Substitutions in a nanobody against a TusA family sulfurtransferase

The target is a bacterial sulfurtransferase of the TusA family.

Target sequence: MNADKTLDCVGLYCPMPIVKTAAKIKEMKPGEVLEVVADDKGIKLDMPAWCKSTGNECLGIEESGGEYKVYVKKK

Starting nanobody, numbered sequentially along the chain: EVQLVESGGGLVQPGGSLTLSCAASGFTLDDYVLAWYRQAPGKKRELVAFIASDGDAFYMDSVKGRFTISRDNAKNSVYLQMNSLRAEDTAVYYCAADDEETGEQSWGQGTLVTVSS

A model of the two together, with the target as the first chain:
């Protein structure tokens, strides 16, 4: 999936990928897509929940080789 | 020695309120992300809320509108105000501090909150 920016969260545990996503989203324009790369499986539950709570859109999660790529669209 | 110490847990009726406190010693919380987790019997530990070093807070949907996380850097502490408590909020609540740069975590020992139905 295409993204406007990428955030590397490999090696971080919950809540740190969410925290870094929140900080990065503040720098982005509405409609831009952030790719968040993580290897903590907790992101599969936490990122969609964060998006719902903040009004951002979780476009999807791609999983490969023990890594997760979560796509977040800024509202 | 680096420590996080939770306090304020106890027995409370449904609809009641509690304030949990977590004090750090041996390090300062200024550049840390602070979080509250909880673990109910037989369940995995789950995130409840976090607050970033700049004061930006996040809540899981199950507690949003009922719980408030706050930090007081001068007192080197983080708090969780819990209102409108329900039986499903019964758990051991853990304070955690995450170094924003490295992601290194420190955990408290936990404080028990029991909401009797």
């Amino acid at each position: 999936m295409n993204a406007d920016k990428t955030l590397d969260c490999v090696g971080l545990y919950c809540p740190m990928p969410i925290v870094k996503t929140a900080a990065k989203i503040k720098e982005m324009k509405p409609g831009e897509v952030l790719e968040v790369v993580a290897d903590d499986k907790g992101i599969k539950l936490d990122m969609p929940a964060w998006c719902k709570s903040t009004g951002n859109e979780c476009l999807g999660i791609e999983e490969s080789g023990g890594e997760y790529k979560v796509y977040v669209k800024k509202k | 020695e680096v420590q996080l110490v939770e306090s304020g847990g106890g027995l409370v009726q449904p609809g009641g309120s509690l304030t949990l406190s977590c004090a750090a010693s041996g390090f300062t919380l200024d550049d840390y992300v602070l979080a509250w987790y909880r673990q109910a019997p037989g369940k995995k530990r789950e995130l409840v809320a976090f607050i970033a070093s700049d004061g930006d807070a996040f809540y899981m949907d199950s507690v949003k509108g009922r719980f408030t996380i706050s930090r007081d850097n001068a007192k080197n502490s983080v708090y969780l105000q819990m209102n409108s408590l329900r039986a499903e909020d019964t758990a051991v609540y853990y304070c955690a501090a995450d170094d924003e740069e490295t992601g290194e975590q420190s955990w408290g020992q936990g404080t028990l909150v029991t909401v009797s139905s």

The structures and binding effects described here may be plausible, but all are computed and none is measured.

The first mutant is Phe50Tyr, in the binder's CDR2, where the phenylalanine rests against target Pro15, Ile18 and Val19. It scores about level with the starting design and is not kept. Tyrosine touches the same residues, which suggests that either aromatic ring suits this nonpolar patch and that the hydroxyl alone adds little.

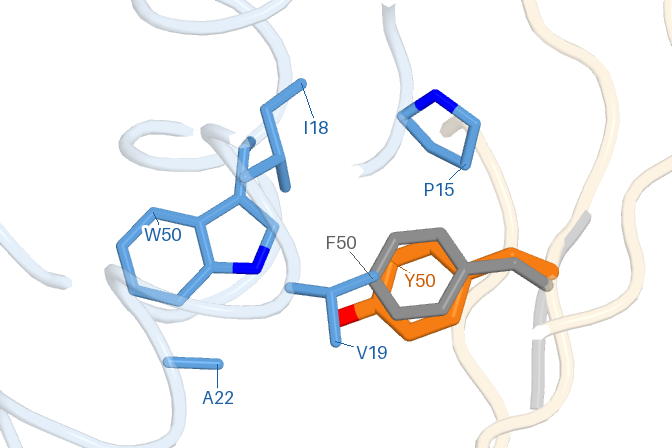
Phe50Tyr, with the old side chain in gray, the new one in orange, and target Pro15, Ile18, Val19, Ala22 and Trp50 in blue. Each close-up shows one of several predicted models, with close polar atoms joined by dashes; some don't hold up in repeat predictions, and the text doesn't count them.

Gly55Leu adds a side chain at a CDR2 position that has no stable contact with the target. Predicted binding is essentially unchanged. The leucine reaches target Val19 and Ala23, but the salt bridge between binder Asp56 and target Lys26 disappears, so the gain and the loss may cancel.

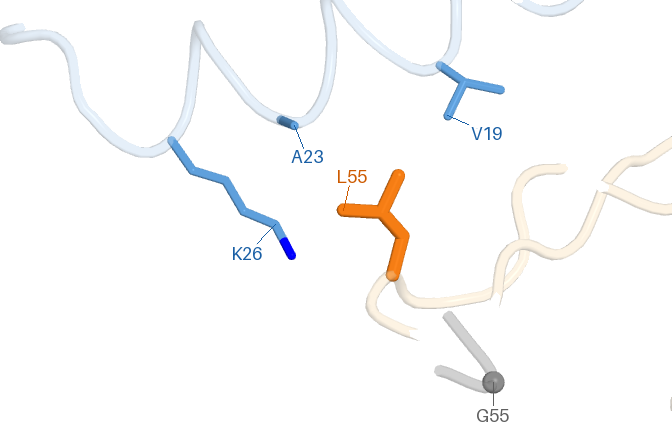
Gly55Leu near target Val19, Ala23 and Lys26, with the old binder superimposed on the new pose.

Phe50Met/Tyr59Thr/Glu100Arg replaces the ring at binder position 50, a CDR2 tyrosine whose backbone hydrogen-bonds to target Ser53, and a CDR3 glutamate that grazes target Met16 and Lys20. The mutant underperforms the starting design in silico. It cannot be placed reliably on the target, so its contacts are unknown. Flexible methionine may cover the nonpolar patch less well than a ring, and arginine may be repelled by Lys20, but the effects cannot be separated.

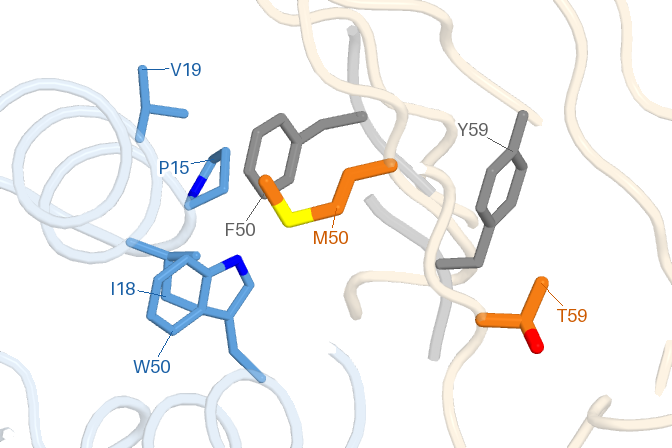
Phe50Met and Tyr59Thr, with target Pro15, Ile18, Val19 and Trp50.

In Phe50Leu/Asp56Asn/Gly103Glu, the same ring changes along with the aspartate that pairs with target Lys26 and a CDR3 glycine lying just within reach of target Leu12 and Met16. This is a poorer predicted binder than the start, and its position on the target is uncertain. Possible causes are the loss of the ring, the removal of the charge opposite Lys26, and a new charge beside nonpolar side chains.

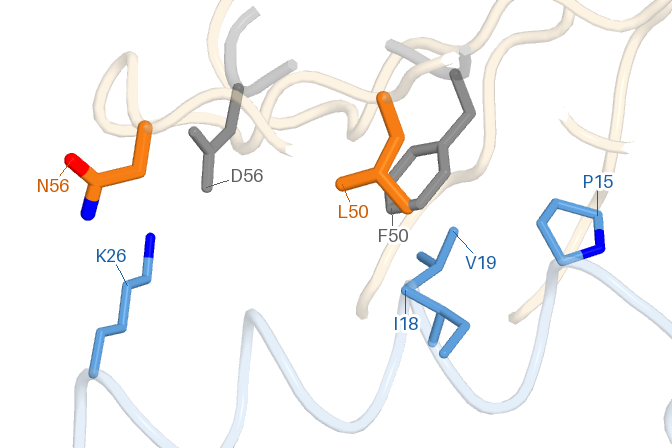
Phe50Leu and Asp56Asn, with target Pro15, Ile18, Val19 and Lys26.

Tyr59Asn/Asp98Met/Gln105Trp alters the binder residue bonded to target Ser53 and two positions in CDR3. There, Asp98 lies against target Met16, and Gln105 hydrogen-bonds to the backbone of target Cys14. The modelled interaction gets weaker, and no dependable arrangement of the complex emerges. Bulky tryptophan may be unable to replace the glutamine's hydrogen bond, although either of the other substitutions could be responsible.

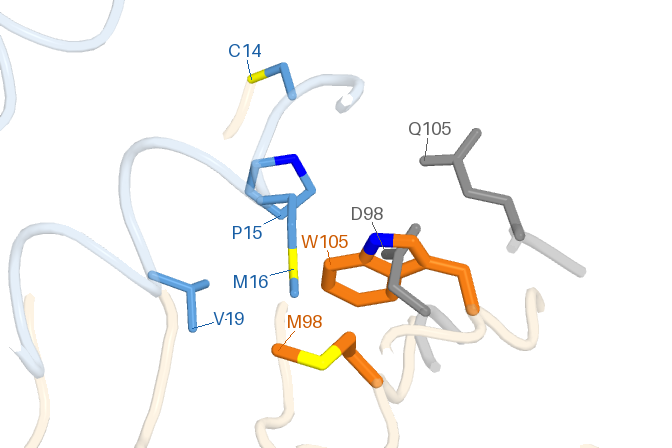
Asp98Met and Gln105Trp, with target Cys14, Pro15, Met16 and Val19.

Thr102Val/Gly103Met/Gln105Leu makes CDR3 more hydrophobic. In the starting design, binder Thr102 and Gly103 brush target Leu12, the glycine also brushes Met16, and Gln105 bonds to the target backbone. The combination is predicted to impair binding, again without a trustworthy structure. A leucine side chain cannot form the glutamine's hydrogen bond, which is one possible reason that extra nonpolar surface does not pay off.

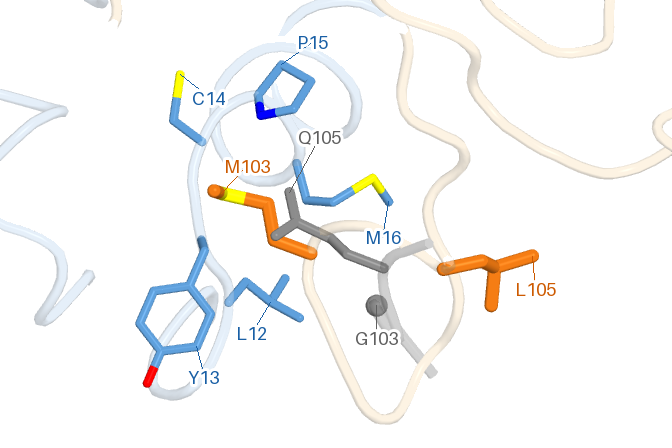
Gly103Met and Gln105Leu, superimposed on the earlier design's pose, with target Leu12, Tyr13, Cys14, Pro15 and Met16.

Tyr59Phe removes the hydroxyl from the CDR2 residue that bonds to target Ser53. The mutant scores about the same as the start, which remains the best design so far. Phenylalanine keeps the hydrogen bond, as one would expect of a bond made through the binder's main chain.

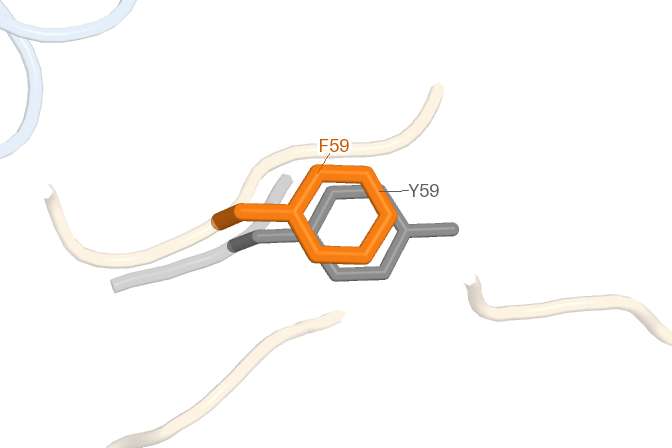
Tyr59Phe, with no target residue near enough to be drawn.

Ala57Thr/Gly103Tyr changes a CDR2 alanine with no lasting target contact and the CDR3 glycine that skims target Leu12 and Met16. The modelled interaction is about as strong as before, and neither substitution is retained. Binder Tyr103 now packs against Leu12 and Met16, while Thr57 finds no steady partner. Added contact evidently does not guarantee a predicted gain.

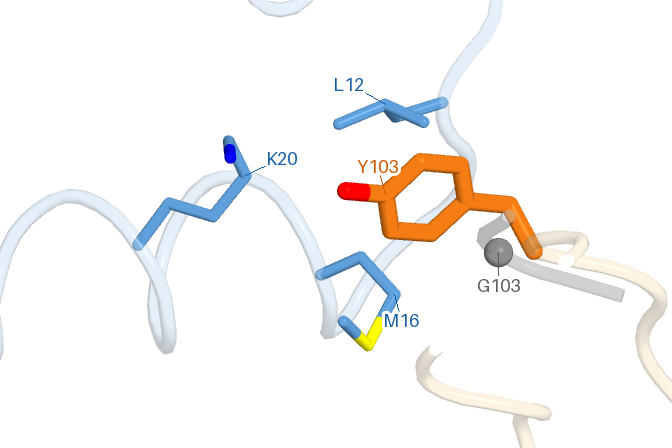
Gly103Tyr, with target Leu12, Met16 and Lys20.

Phe50Tyr/Tyr59Phe combines the aromatic exchanges, one facing target Pro15, Ile18 and Val19 and the other at the backbone bond to target Ser53. The pair performs much like the start in silico. Binder Tyr50 lies on Ile18 and Val19 but no longer on Pro15, and Phe59 only grazes Ser53. These small shifts appear to be tolerated.

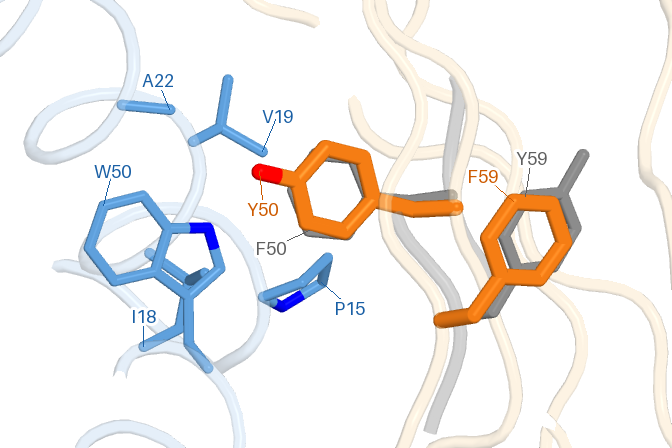
Phe50Tyr/Tyr59Phe, with target Pro15, Ile18, Val19, Ala22 and Trp50.

Asp56Glu lengthens the CDR2 side chain that forms a salt bridge with target Lys26. Predicted binding hardly moves, so the aspartate stays. Glutamate makes the same bridge, probably because the long, flexible lysine can meet a carboxylate at either distance.

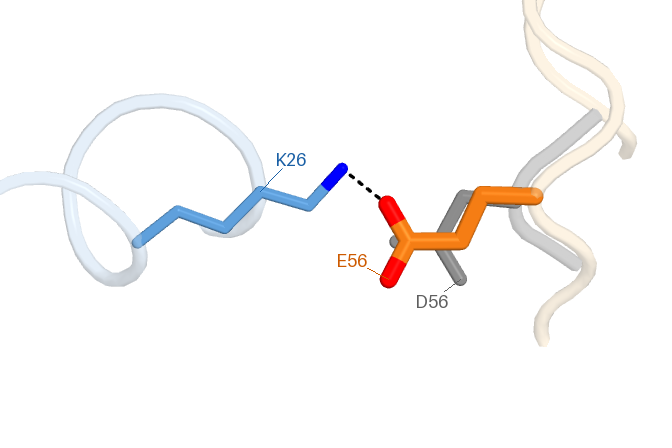
Asp56Glu, with target Lys26.

Ala35Leu/Glu100Gln enlarges a CDR1 alanine that sits against target Pro15 and neutralizes the CDR3 glutamate at the edge of target Met16 and Lys20. The mutant scores below the start and has no reliably modelled binding position. Since a methyl group already reaches the proline, leucine may crowd it, though the change at position 100 cannot be ruled out.

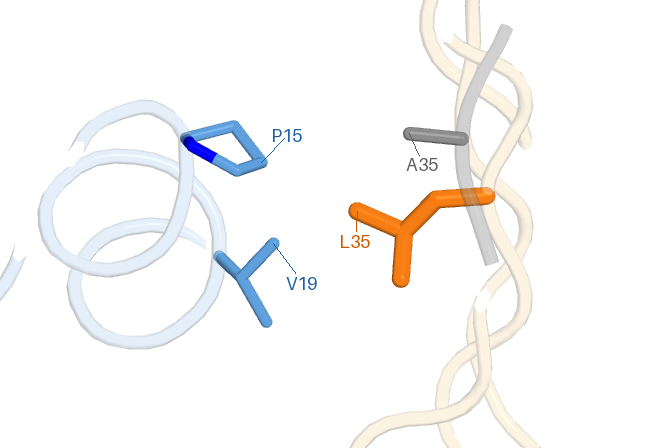
Ala35Leu, with target Pro15 and Val19.

Phe50Tyr/Tyr59Phe/Asp98Asn repeats the aromatic exchanges at the nonpolar patch and at target Ser53, and also converts the CDR3 aspartate on target Met16 to its amide. It outperforms the start in silico and becomes the best design so far, with all three substitutions carried forward. Binder Tyr50 touches Pro15 and Val19, Phe59 keeps the backbone bond to Ser53, and Asn98 still lies on Met16. The aromatic pair made no clear difference by itself, so the comparison points to Asp98Asn, at least in this background. A likely reason is that a neutral amide costs less than a charged carboxylate to shield from water against a methionine.

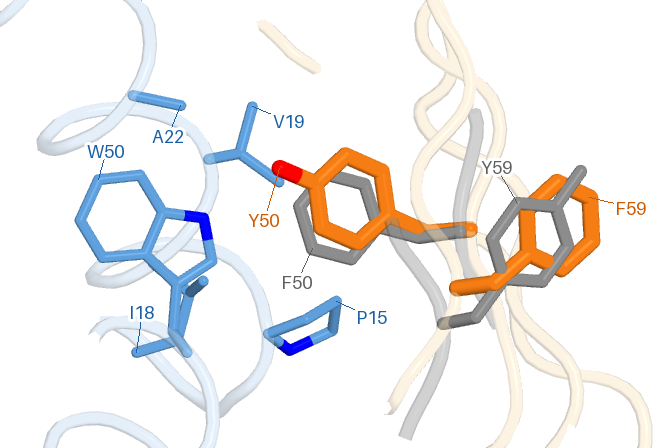
Phe50Tyr and Tyr59Phe in the triple mutant, with target Pro15, Ile18, Val19, Ala22 and Trp50.

On this background, Ala52Thr/Gly55Leu enlarges two CDR2 residues, neither in steady contact with the target. The modelled interaction gets stronger, and both substitutions join the best design so far. Binder Thr52 just reaches target Val19, and Leu55, unlike in the earlier single mutant, has no settled contact. Elsewhere, the binder's framework Lys64 now packs against target Ser53. The direct contacts explain little. A small adjustment of the loop is possible, and neither substitution can be credited alone.

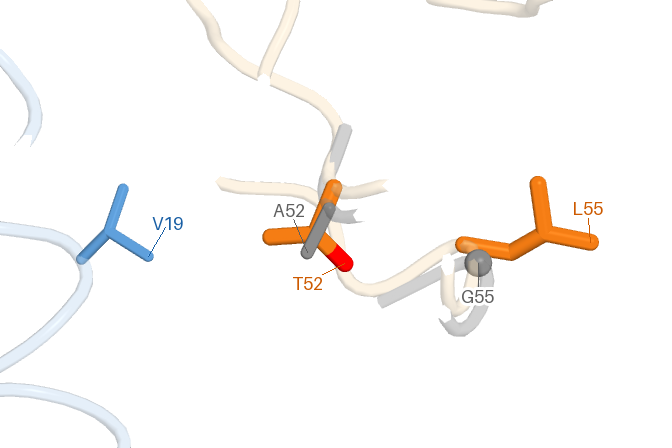
Ala52Thr/Gly55Leu, with target Val19.

Ala57Thr is now tried by itself, at a CDR2 position that still lacks a stable target contact. It is predicted to improve binding over the best design so far and is carried forward. The threonine has no steady target partner either, so the contacts do not account for the gain. Its branched side chain might stabilize the local backbone. The same substitution brought no clear change when paired with Gly103Tyr in the starting design, so its effect may depend on the surrounding sequence.

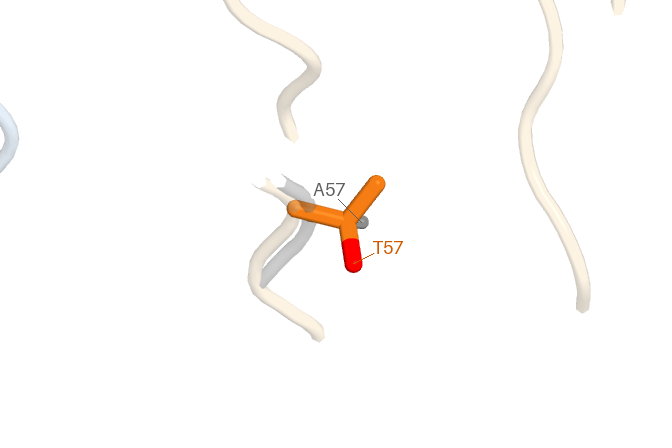
Ala57Thr, with no target residue near enough to be drawn.

Tyr50Phe/Thr52Ala restores two starting residues in CDR2, where the tyrosine now rests on target Val19 and the threonine lightly touches it. This mutant scores far below the best design so far and is dropped. Binder Phe50 contacts target Ile18 and Val19, and Ala52 still grazes Val19, but a hydrogen bond from the binder's framework Tyr37 to target Asp46 is lost. The binder may therefore sit a little differently. Because phenylalanine and tyrosine were interchangeable at the start, the large drop could reflect the loss of Thr52, a preference for Tyr50 in the altered loop, or both.

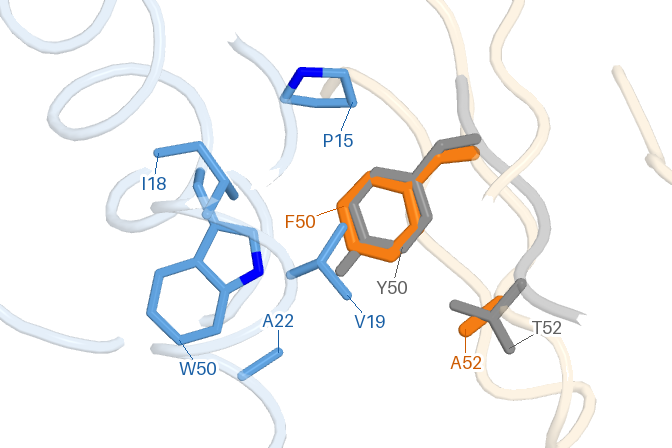
Tyr50Phe/Thr52Ala, with target Pro15, Ile18, Val19, Ala22 and Trp50.

Tyr50Phe/Thr52Asn/Asn98Thr changes the same two neighbors of target Val19, together with the CDR3 asparagine on target Met16. The result is a far poorer predicted binder than the best design so far. Binder Phe50 again lies on Ile18 and Val19, Asn52 makes no stable contact, and Thr98 stays against Met16. These modest differences do not explain so large a loss. This mutant and the previous one both remove Tyr50 and Thr52, which suggests that at least one of the two matters.

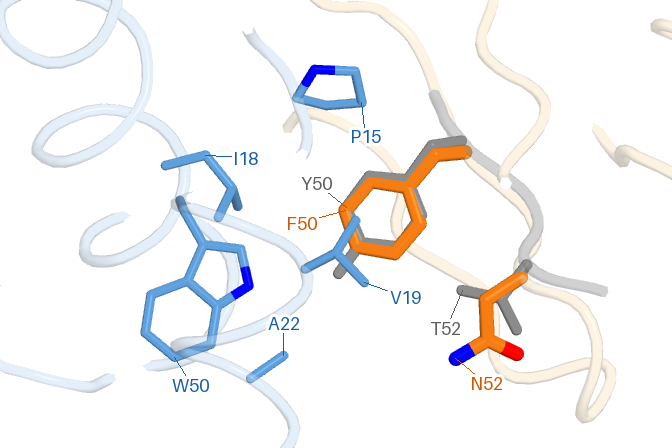
Tyr50Phe and Thr52Asn, with target Pro15, Ile18, Val19, Ala22 and Trp50.

The best design overall is Phe50Tyr/Ala52Thr/Gly55Leu/Ala57Thr/Tyr59Phe/Asp98Asn. It is a far better predicted binder than the start, and its interface is modelled with confidence.

Final sequence: EVQLVESGGGLVQPGGSLTLSCAASGFTLDDYVLAWYRQAPGKKRELVAYITSDLDTFFMDSVKGRFTISRDNAKNSVYLQMNSLRAEDTAVYYCAANDEETGEQSWGQGTLVTVSS

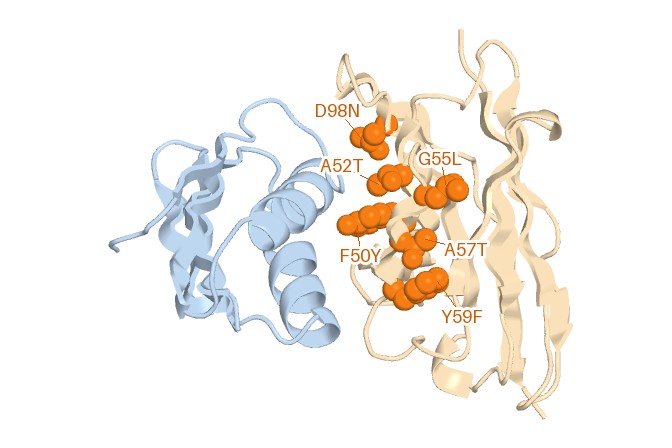
The whole final complex, with the target in pale blue, the binder in pale orange and the side chains that differ from the start as orange spheres.

The predictions favor a binder that covers the target's nonpolar Pro15, Met16 and Val19 with uncharged side chains. Binder Val33 lies on Met16 and Val19, an aromatic Tyr50 meets Val19, and Ala35, Tyr37 and Leu47 gather around Pro15. At binder position 98, against Met16, neutral asparagine is favored over aspartate. Threonine at 57 and the pair Thr52 and Leu55 are also favored despite little direct contact, perhaps because they shape CDR2.

Polar contacts surround this patch in the model. Binder Tyr37 and Gln105 hydrogen-bond to the backbone of target Cys14, with Tyr37 also bonding to target Asp46 and Gln105 resting on target Tyr13. An acidic residue at binder position 56, either aspartate or glutamate in the starting background, pairs with target Lys26. Binder Phe58, Asp61 and Lys64 engage the target helix bearing Trp50, Lys52 and Ser53, and position 59 bonds to Ser53 through its backbone with either tyrosine or phenylalanine.

The predictions argue most strongly against replacing binder Tyr50 and Thr52 together. They also disfavor mutants with a nonaromatic residue at 50, leucine at 35, no charge at 56, or a hydrophobic replacement for Gln105, although each of these was tried only alongside other substitutions.